Mutational Analysis of a Minibinder Against a DUF3194 Domain-Containing Protein

The target is a DUF3194 domain-containing protein, with the sequence: MAELHQATVEWSGDRTLATVFLAAASRPNCSAQITESGEQAHLTVVVEHESLQELRDIVDRLLVAFADIEGE

The starting minibinder has the sequence: NNNSSSKLKKELKIAKKMLKKVKKGLKILKKIKKELKKKKLSSYERKFLLKYARDLMWIEIVGTMKGSFKLQKIARDIFYKIADDIINN

This is the structural model for those sequences.
Amino acid sequence: MAELHQATVEWSGDRTLATVFLAAASRPNCSAQITESGEQAHLTVVVEHESLQELRDIVDRLLVAFADIEGE
Amino acid sequence: NNNSSSKLKKELKIAKKMLKKVKKGLKILKKIKKELKKKKLSSYERKFLLKYARDLMWIEIVGTMKGSFKLQKIARDIFYKIADDIINN
């Protein structure tokens, strides 16, 4: 009945940092995975929600958290 | 370290690509606003549809970005600041 909205957030870089992002993405409505190649990794986070506004808010919170981690 | 200059050049290229995508999304939002002016809609209905389009557009745009999360957040902030100005004026 209700349609699911979906958003994807991606990042590539250092494997250790990708693992920290993966941990930060461990939350409701988020499915995260890492593909590793040596010391590099690609992070993909898929966010799903029936409400577009809730989906946007979740993505916004992820970007803030990820940006803060990246800046440390 | 000499590699610092190369990393800065790559970061700049990624930032330019992100900004290009933001500009494209804002152009589309302006076009949608123009089309909605042709409809007999209340101010509330127009703003609701524009806010919905803004959010859909951002969700599509962010999914195409693969660079730094700091740059993605800056791109998001720029997109929403200008989009909100388009919607409210």
């Amino acid at each position: 009945m209700a349609e699911l909205h979906q958003a994807t957030v991606e990042w590539s870089g250092d494997r250790t940092l990708a693992t920290v992002f993966l941990a930060a993405a461990s939350r409701p409505n988020c499915s995260a995975q890492i593909t590793e190649s040596g010391e590099q990794a690609h992070l993909t986070v898929v966010v799903e929600h029936e409400s577009l506004q809730e989906l946007r808010d979740i993505v916004d919170r992820l970007l803030v958290a990820f940006a803060d981690i990246e800046g440390e | 370290n000499n590699n610092s200059s190369s990393k800065l050049k790559k970061e700049l290229k990624i930032a330019k690509k992100m900004l290009k995508k933001v500009k494209k999304g804002l152009k589309i939002l302006k076009k949608i606003k123009k089309e909605l002016k042709k409809k007999k809609l209340s101010s509330y209905e127009r703003k609701f549809l524009l806010k919905y389009a803004r959010d859909l557009m951002w969700i599509e745009i962010v999914g195409t970005m693969k660079g730094s999360f700091k740059l993605q957040k800056i791109a998001r902030d720029i997109f929403y600041k200008i989009a909100d100005d388009i919607i409210n004026n």

All structures here are computed rather than measured, so every effect on binding is a prediction.

The first variant combines Lys39Glu and Gly63Ala. The binder's loop residue Lys39 makes no steady contact, while Gly63, in helix 2, grazes target Thr8 and Glu10. When these mutations are made, predicted binding falls sharply, and the starting sequence remains the working design. No reliable binding mode emerges. Position 63 may lack room for a methyl group, although the charge reversal could also be responsible.

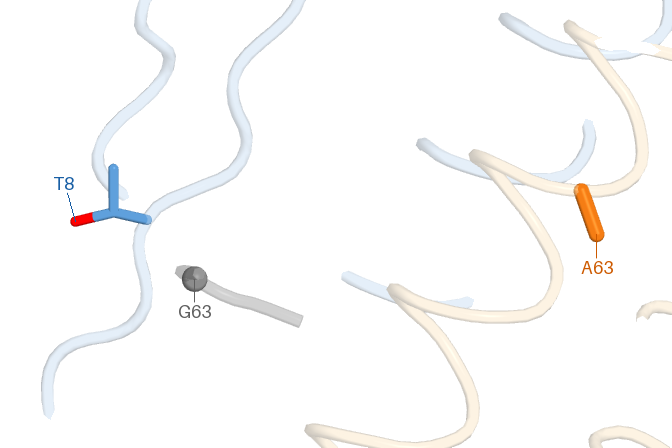
Gly63Ala beside target Thr8, overlaid on the working design's pose, with the old side chain in gray, the new one in orange and target residues in blue. Here and below, any dashes link polar atoms that lie close in one sampled model; the text counts only contacts that most of the models share.

Arg54Asp and Tyr80Met alter two neighbors of target Arg56: Arg54, in helix 2, holds a like charge near it, and Tyr80, in helix 3, rests against it. Judged against the working design, the pair confers greatly diminished predicted binding. The binder cannot be placed with confidence, so any benefit from an opposite charge appears outweighed, perhaps by loss of the aromatic ring.

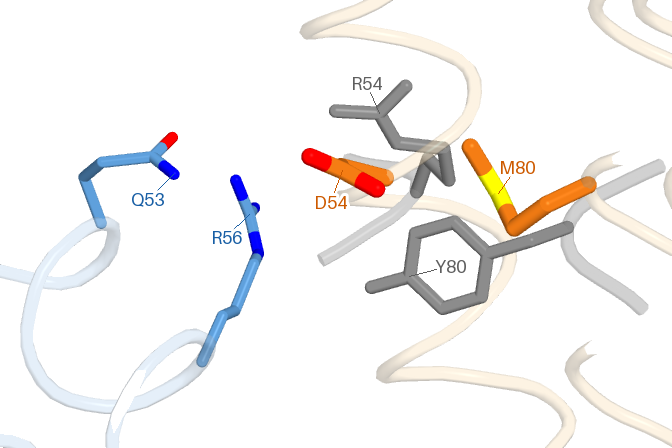
Arg54Asp and Tyr80Met with target Gln53 and Arg56.

Asp55Met and Ile59Val both lie in helix 2. Asp55 touches target Leu52 and forms a salt bridge with target Arg56, while Ile59 meets target Ala7 and Leu55. Computed affinity is far below that of the working design. The pose is uncertain, but removing a charge pair while shortening a hydrophobic side chain plausibly loosens this helix's hold.

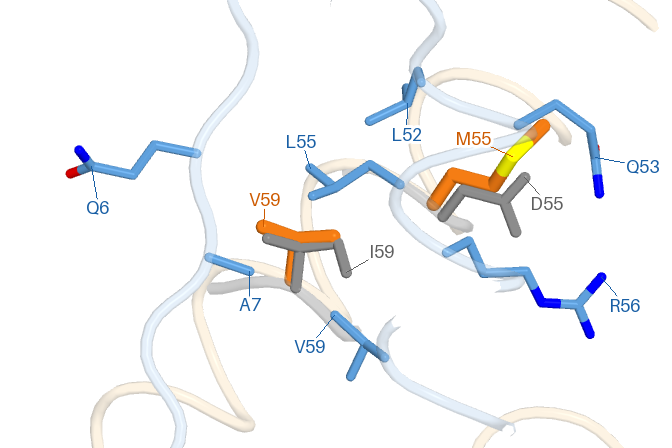
Asp55Met and Ile59Val with target Ala7, Leu52, Leu55 and Arg56.

Arg54Phe replaces the charge near target Arg56, and Phe69Trp enlarges a helix 3 residue seated among target Val9, Glu10, Trp11, Phe21, Leu43, Leu63 and Phe66. Relative to the working design, these mutations weaken the modeled association. Phe54 now lies against target Arg56. Trp69 gains target Ala67 and Glu70 but loses Glu10 and Leu43, suggesting that the larger ring fits this mostly hydrophobic pocket less well.

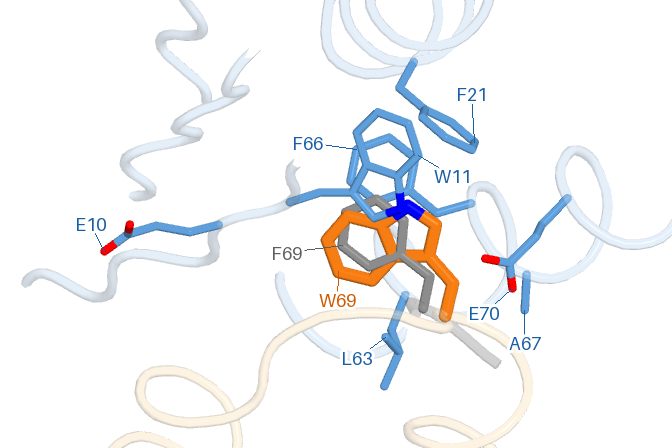
Phe69Trp among target Trp11, Phe21, Leu63 and Phe66.

Leu56Asn and Trp58Val change helix 2, where Leu56 contacts target Leu52 and Trp58 brushes target Val59, Asp60 and Leu63. With both in place, expected binding drops steeply. No dependable pose results. Asparagine may be too short and polar to cover a leucine, and both new residues favor helices only weakly.

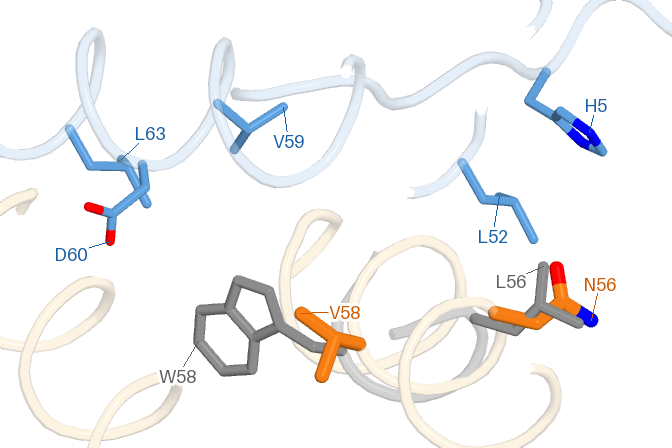
Leu56Asn and Trp58Val with target His5, Leu52, Val59, Asp60 and Leu63.

Arg54Ile, Met65Phe and Phe69Leu change, respectively, the charge near target Arg56, a loop residue skimming target Glu10, and the ring in the pocket. Compared with the working design, they confer much poorer predicted binding. The new contacts are unresolved. Leucine, though hydrophobic, may not replace a flat ring among the target's aromatic side chains.

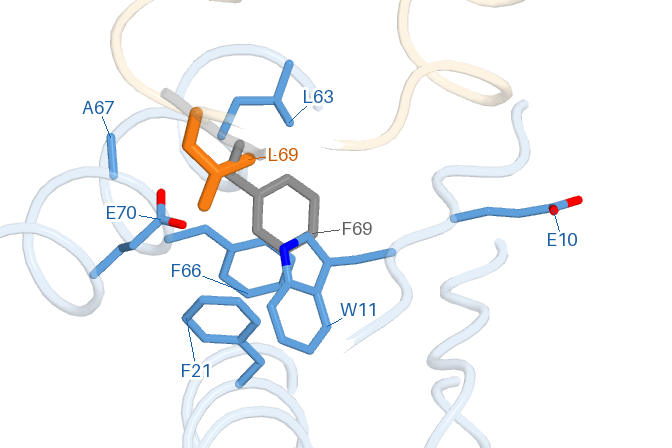
Phe69Leu with target Glu10, Trp11, Phe21 and Phe66.

Phe69Tyr adds a hydroxyl to the pocket ring. It comes with Arg76Val in helix 3, where Arg76 forms a salt bridge with target Asp60 near target Arg56. Predicted affinity is lower than in the working design. Tyr69 hydrogen-bonds to the backbone of target Glu10 but loses Leu43 and Leu63, and Val76 scarcely reaches target Leu63. Binder Trp58 gains packing on target Arg56, Val59 and Asp60, apparently too little to offset the lost pocket contacts and salt bridge.

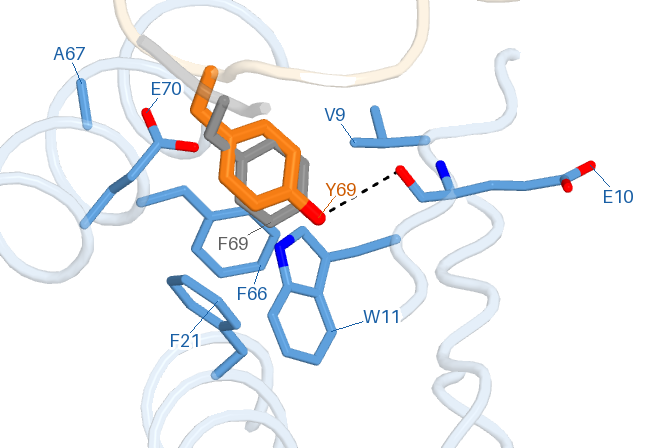
Phe69Tyr with target Val9, Glu10, Trp11, Phe21 and Phe66.

Asp55Glu lengthens the partner of target Arg56, Gly63Ser adds a side chain near target Thr8, and Phe69Leu removes the pocket ring. Relative to the working design, the trio greatly weakens the computed association. Without a trustworthy pose the cause stays open, though crowding at position 63 and a poorly filled pocket would both agree with earlier variants.

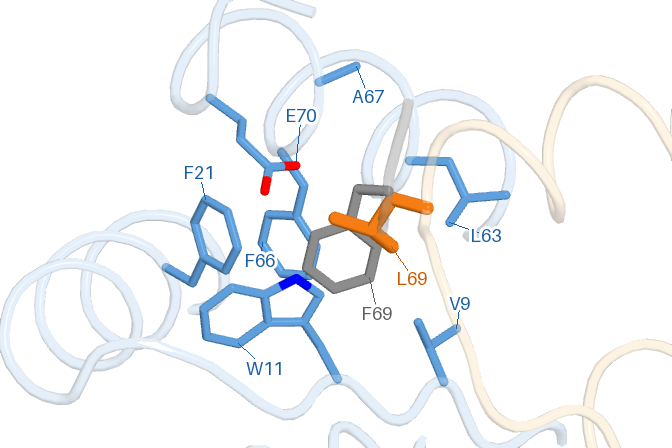
Phe69Leu with target Val9, Trp11, Phe21 and Leu63.

Phe69Leu is next paired with Gln72Tyr, at a helix 3 position that hydrogen-bonds to the backbone of target Glu10. When both are introduced, predicted binding declines heavily. The model finds no convincing arrangement. A bulky tyrosine probably cannot reproduce glutamine's bond, which could compound the change in the pocket.

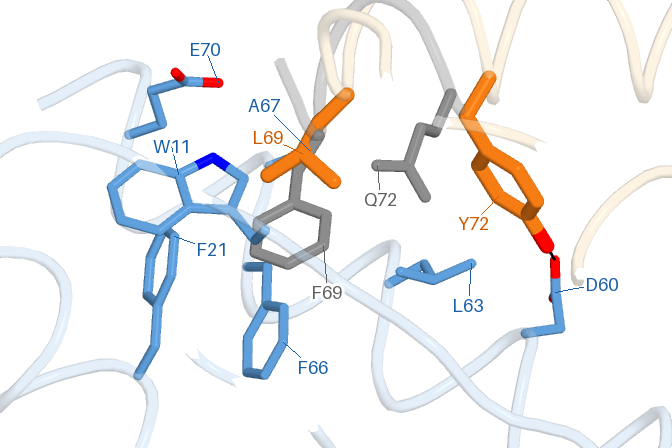
Phe69Leu and Gln72Tyr with target Trp11, Phe21, Asp60 and Leu63.

Another variant joins Phe69Leu and Gln72Tyr with Asp55Met, replacing the acid that contacts target Leu52 and Arg56. Judged against the working design, it shows far weaker expected binding. Its placement is again doubtful, and methionine's extra hydrophobic surface offers no evident rescue.

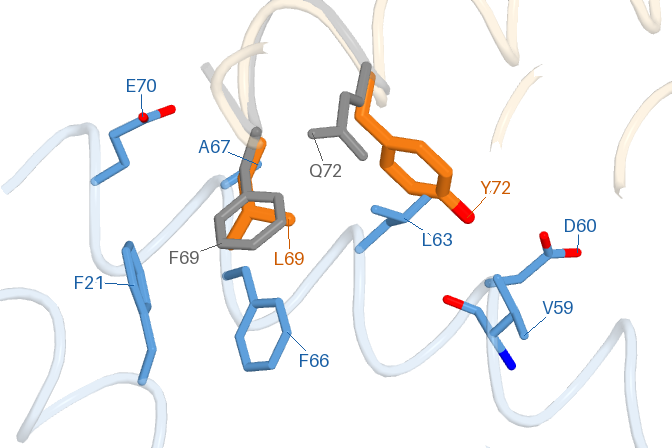
Phe69Leu and Gln72Tyr overlaid on the working design's pose, with target Phe21, Val59, Asp60 and Phe66.

Phe69Ile, Lys70Tyr and Gln72Trp cluster in helix 3. Besides the pocket ring and the bond to target Glu10, they affect Lys70, which lies against target Ala67 and Glu70. Modeled affinity is greatly diminished versus the working design. No contacts can be assigned reliably, but a branched aliphatic residue beside two new rings may match this surface poorly.

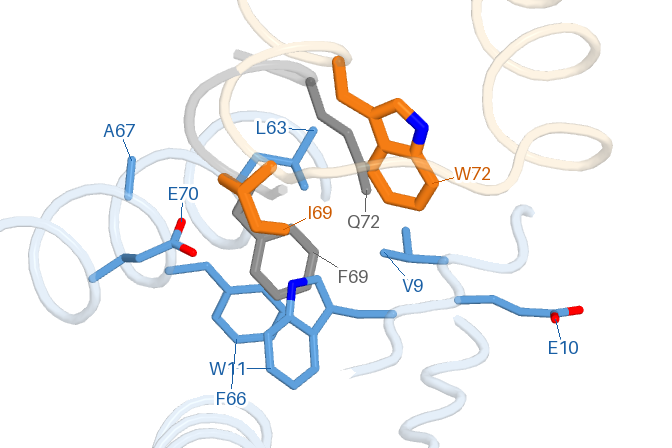
Phe69Ile and Gln72Trp with target Val9, Glu10, Trp11 and Phe66.

Ile59Phe enlarges the residue on target Ala7 and Leu55, Lys66Met changes a loop residue touching target Glu10, and Phe69Lys puts a charge at the pocket position. Relative to the working design, they weaken the predicted association. The pose is unreliable. Burying lysine should be costly, and the contacts do not explain why the decline is milder than in the Leu69 variants.

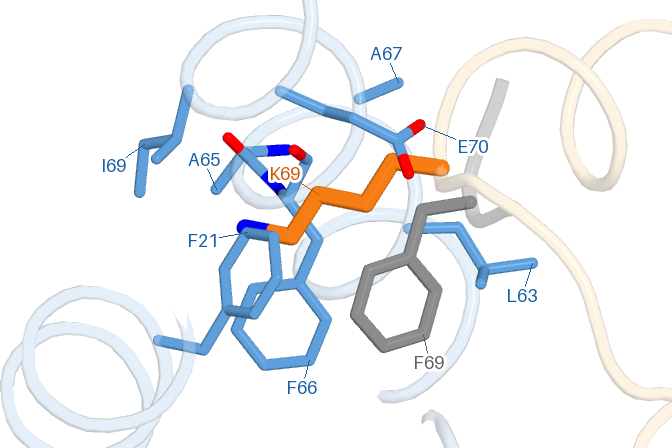
Phe69Lys overlaid on the working design's pose, with target Phe21, Leu63, Phe66 and Glu70.

Lys70Gln and Lys73Met neutralize two helix 3 lysines, the first touching target Ala67 and Glu70, the second target Val64. With these mutations, predicted binding rises, and the variant becomes the working design. Gln70 keeps the Ala67 contact and a backbone hydrogen bond to target Glu70, while Met73 reaches target Leu63 as well as Val64. Elsewhere, binder Tyr52 gains a hydrogen bond to target His5, and binder Ser68 loses one to target Glu70. The helix may sit better with less positive charge, but neither mutation is tested alone.

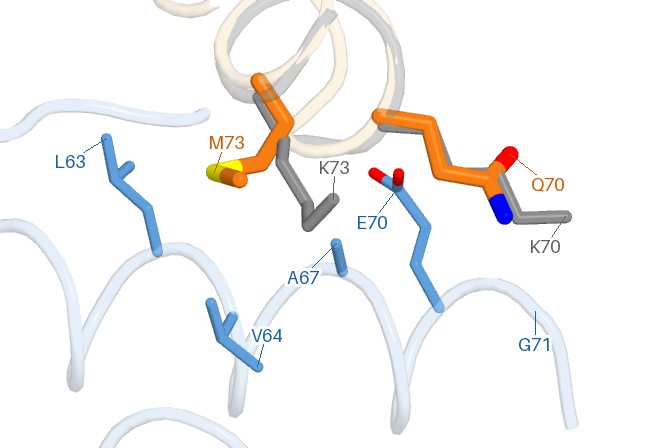
Lys70Gln and Lys73Met with target Leu63, Val64, Ala67 and Glu70.

On this background come Tyr52Val, Met65His and Gln70Arg. Tyr52, in helix 2, engages target His5 and Leu52, Met65 grazes target Glu10, and Gln70 contacts target Ala67. Computed affinity is reduced from that of the working design. Val52 hardly reaches Leu52, His65 stays peripheral, and Arg70 leaves Ala67. Binder Phe69 also loses target Leu43, and binder Gln72 its hydrogen bond. These losses seem to outweigh new packing by binder Val62, Gln72 and Arg76.

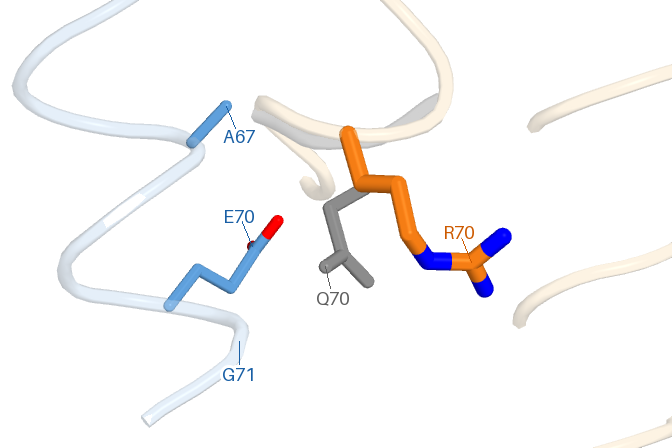
Gln70Arg with target Ala67, Glu70 and Gly71.

Phe69His, Arg76Lys and Tyr80Asn alter the pocket ring, the salt bridge to target Asp60 and the ring against target Arg56. Set against the working design, they confer much weaker predicted binding. No credible pose is found. Lysine preserves the charge, but the smaller, more polar histidine and asparagine probably sacrifice packing.

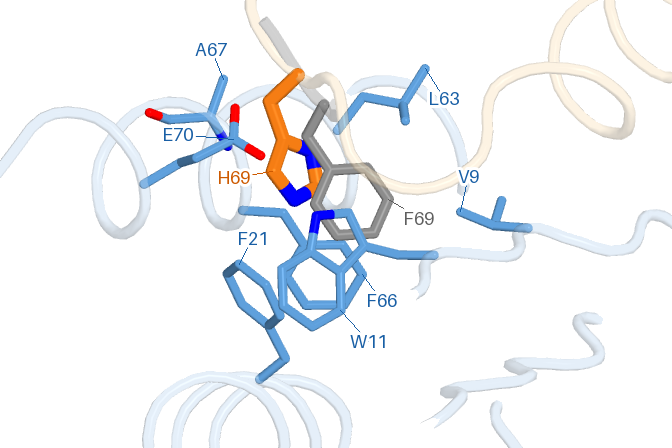
Phe69His overlaid on the working design's pose, with target Val9, Trp11, Phe21 and Phe66.

Leu56Lys and Val62Leu in helix 2 accompany the reversion Met73Lys. Leu56 contacts target Leu52, Val62 only skims target Thr8, Val59 and Leu63, and Met73 rests on target Leu63 and Val64. Relative to the working design, the mutations strengthen the predicted association and are kept. Leu62 packs against target Val9, Lys56 retains target Leu52, presumably through its long aliphatic stem, and Lys73 meets target Val64 and Ala67. Binder Tyr52 trades its hydrogen bond with target His5 for packing, and binder Phe69 loses a contact with target Ala67. Leucine's longer reach is a plausible contributor, though its effect is not isolated, and Met73 is evidently dispensable here.

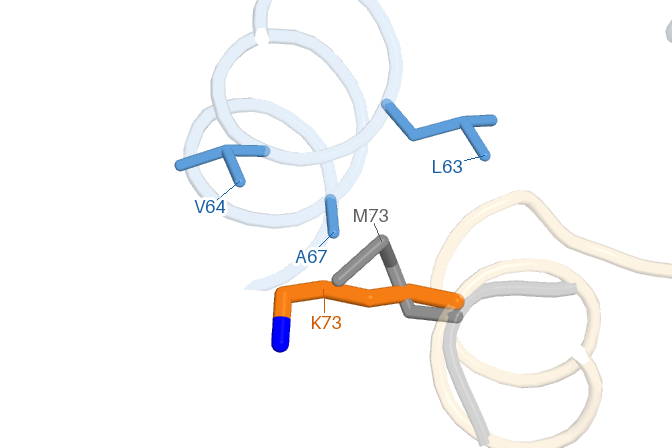
Met73Lys with target Leu63, Val64 and Ala67.

The best design overall carries Leu56Lys, Val62Leu and Lys70Gln, has a confidently modeled interface, and is predicted to bind far better than the start. Its sequence is: NNNSSSKLKKELKIAKKMLKKVKKGLKILKKIKKELKKKKLSSYERKFLLKYARDKMWIEILGTMKGSFQLQKIARDIFYKIADDIINN

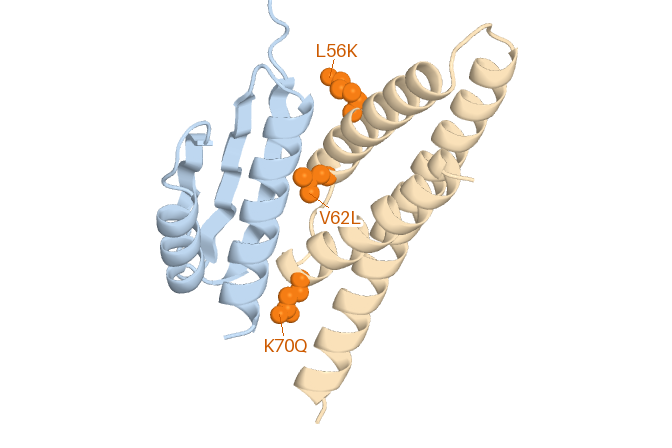
The final complex, with the target in pale blue, the binder in pale orange and side chains that differ from the start as orange spheres.

The predictions favor a binder that places Phe69 in the pocket formed by target Val9, Trp11, Phe21, Leu43, Leu63 and Phe66. Every variant with a larger, aliphatic, polar or charged replacement fares worse, although each also carries other mutations. Along helix 2, the preferred design has an aromatic Tyr52 on target His5 and Leu52, a long side chain at position 56, and aliphatic Ile59 and Leu62 reaching target Ala7 and Val9, respectively. Along helix 3, it has a neutral Gln70 on target Ala67, a long side chain at position 73 over target Val64, and Tyr80 against target Arg56.

The favored polar contacts join binder Asp55 to target Arg56, binder Arg76 to target Asp60, and binder Gln72 to the backbone of target Glu10. With the same caution about combined mutations, the predictions argue against replacing these residues, shrinking Tyr52, Trp58 or Tyr80, or adding a side chain at Gly63. No variant that removes the like charge at binder Arg54 improves predicted binding. The modeled gains come from adjusting nearby side chains while leaving the pocket ring and both salt bridges in place.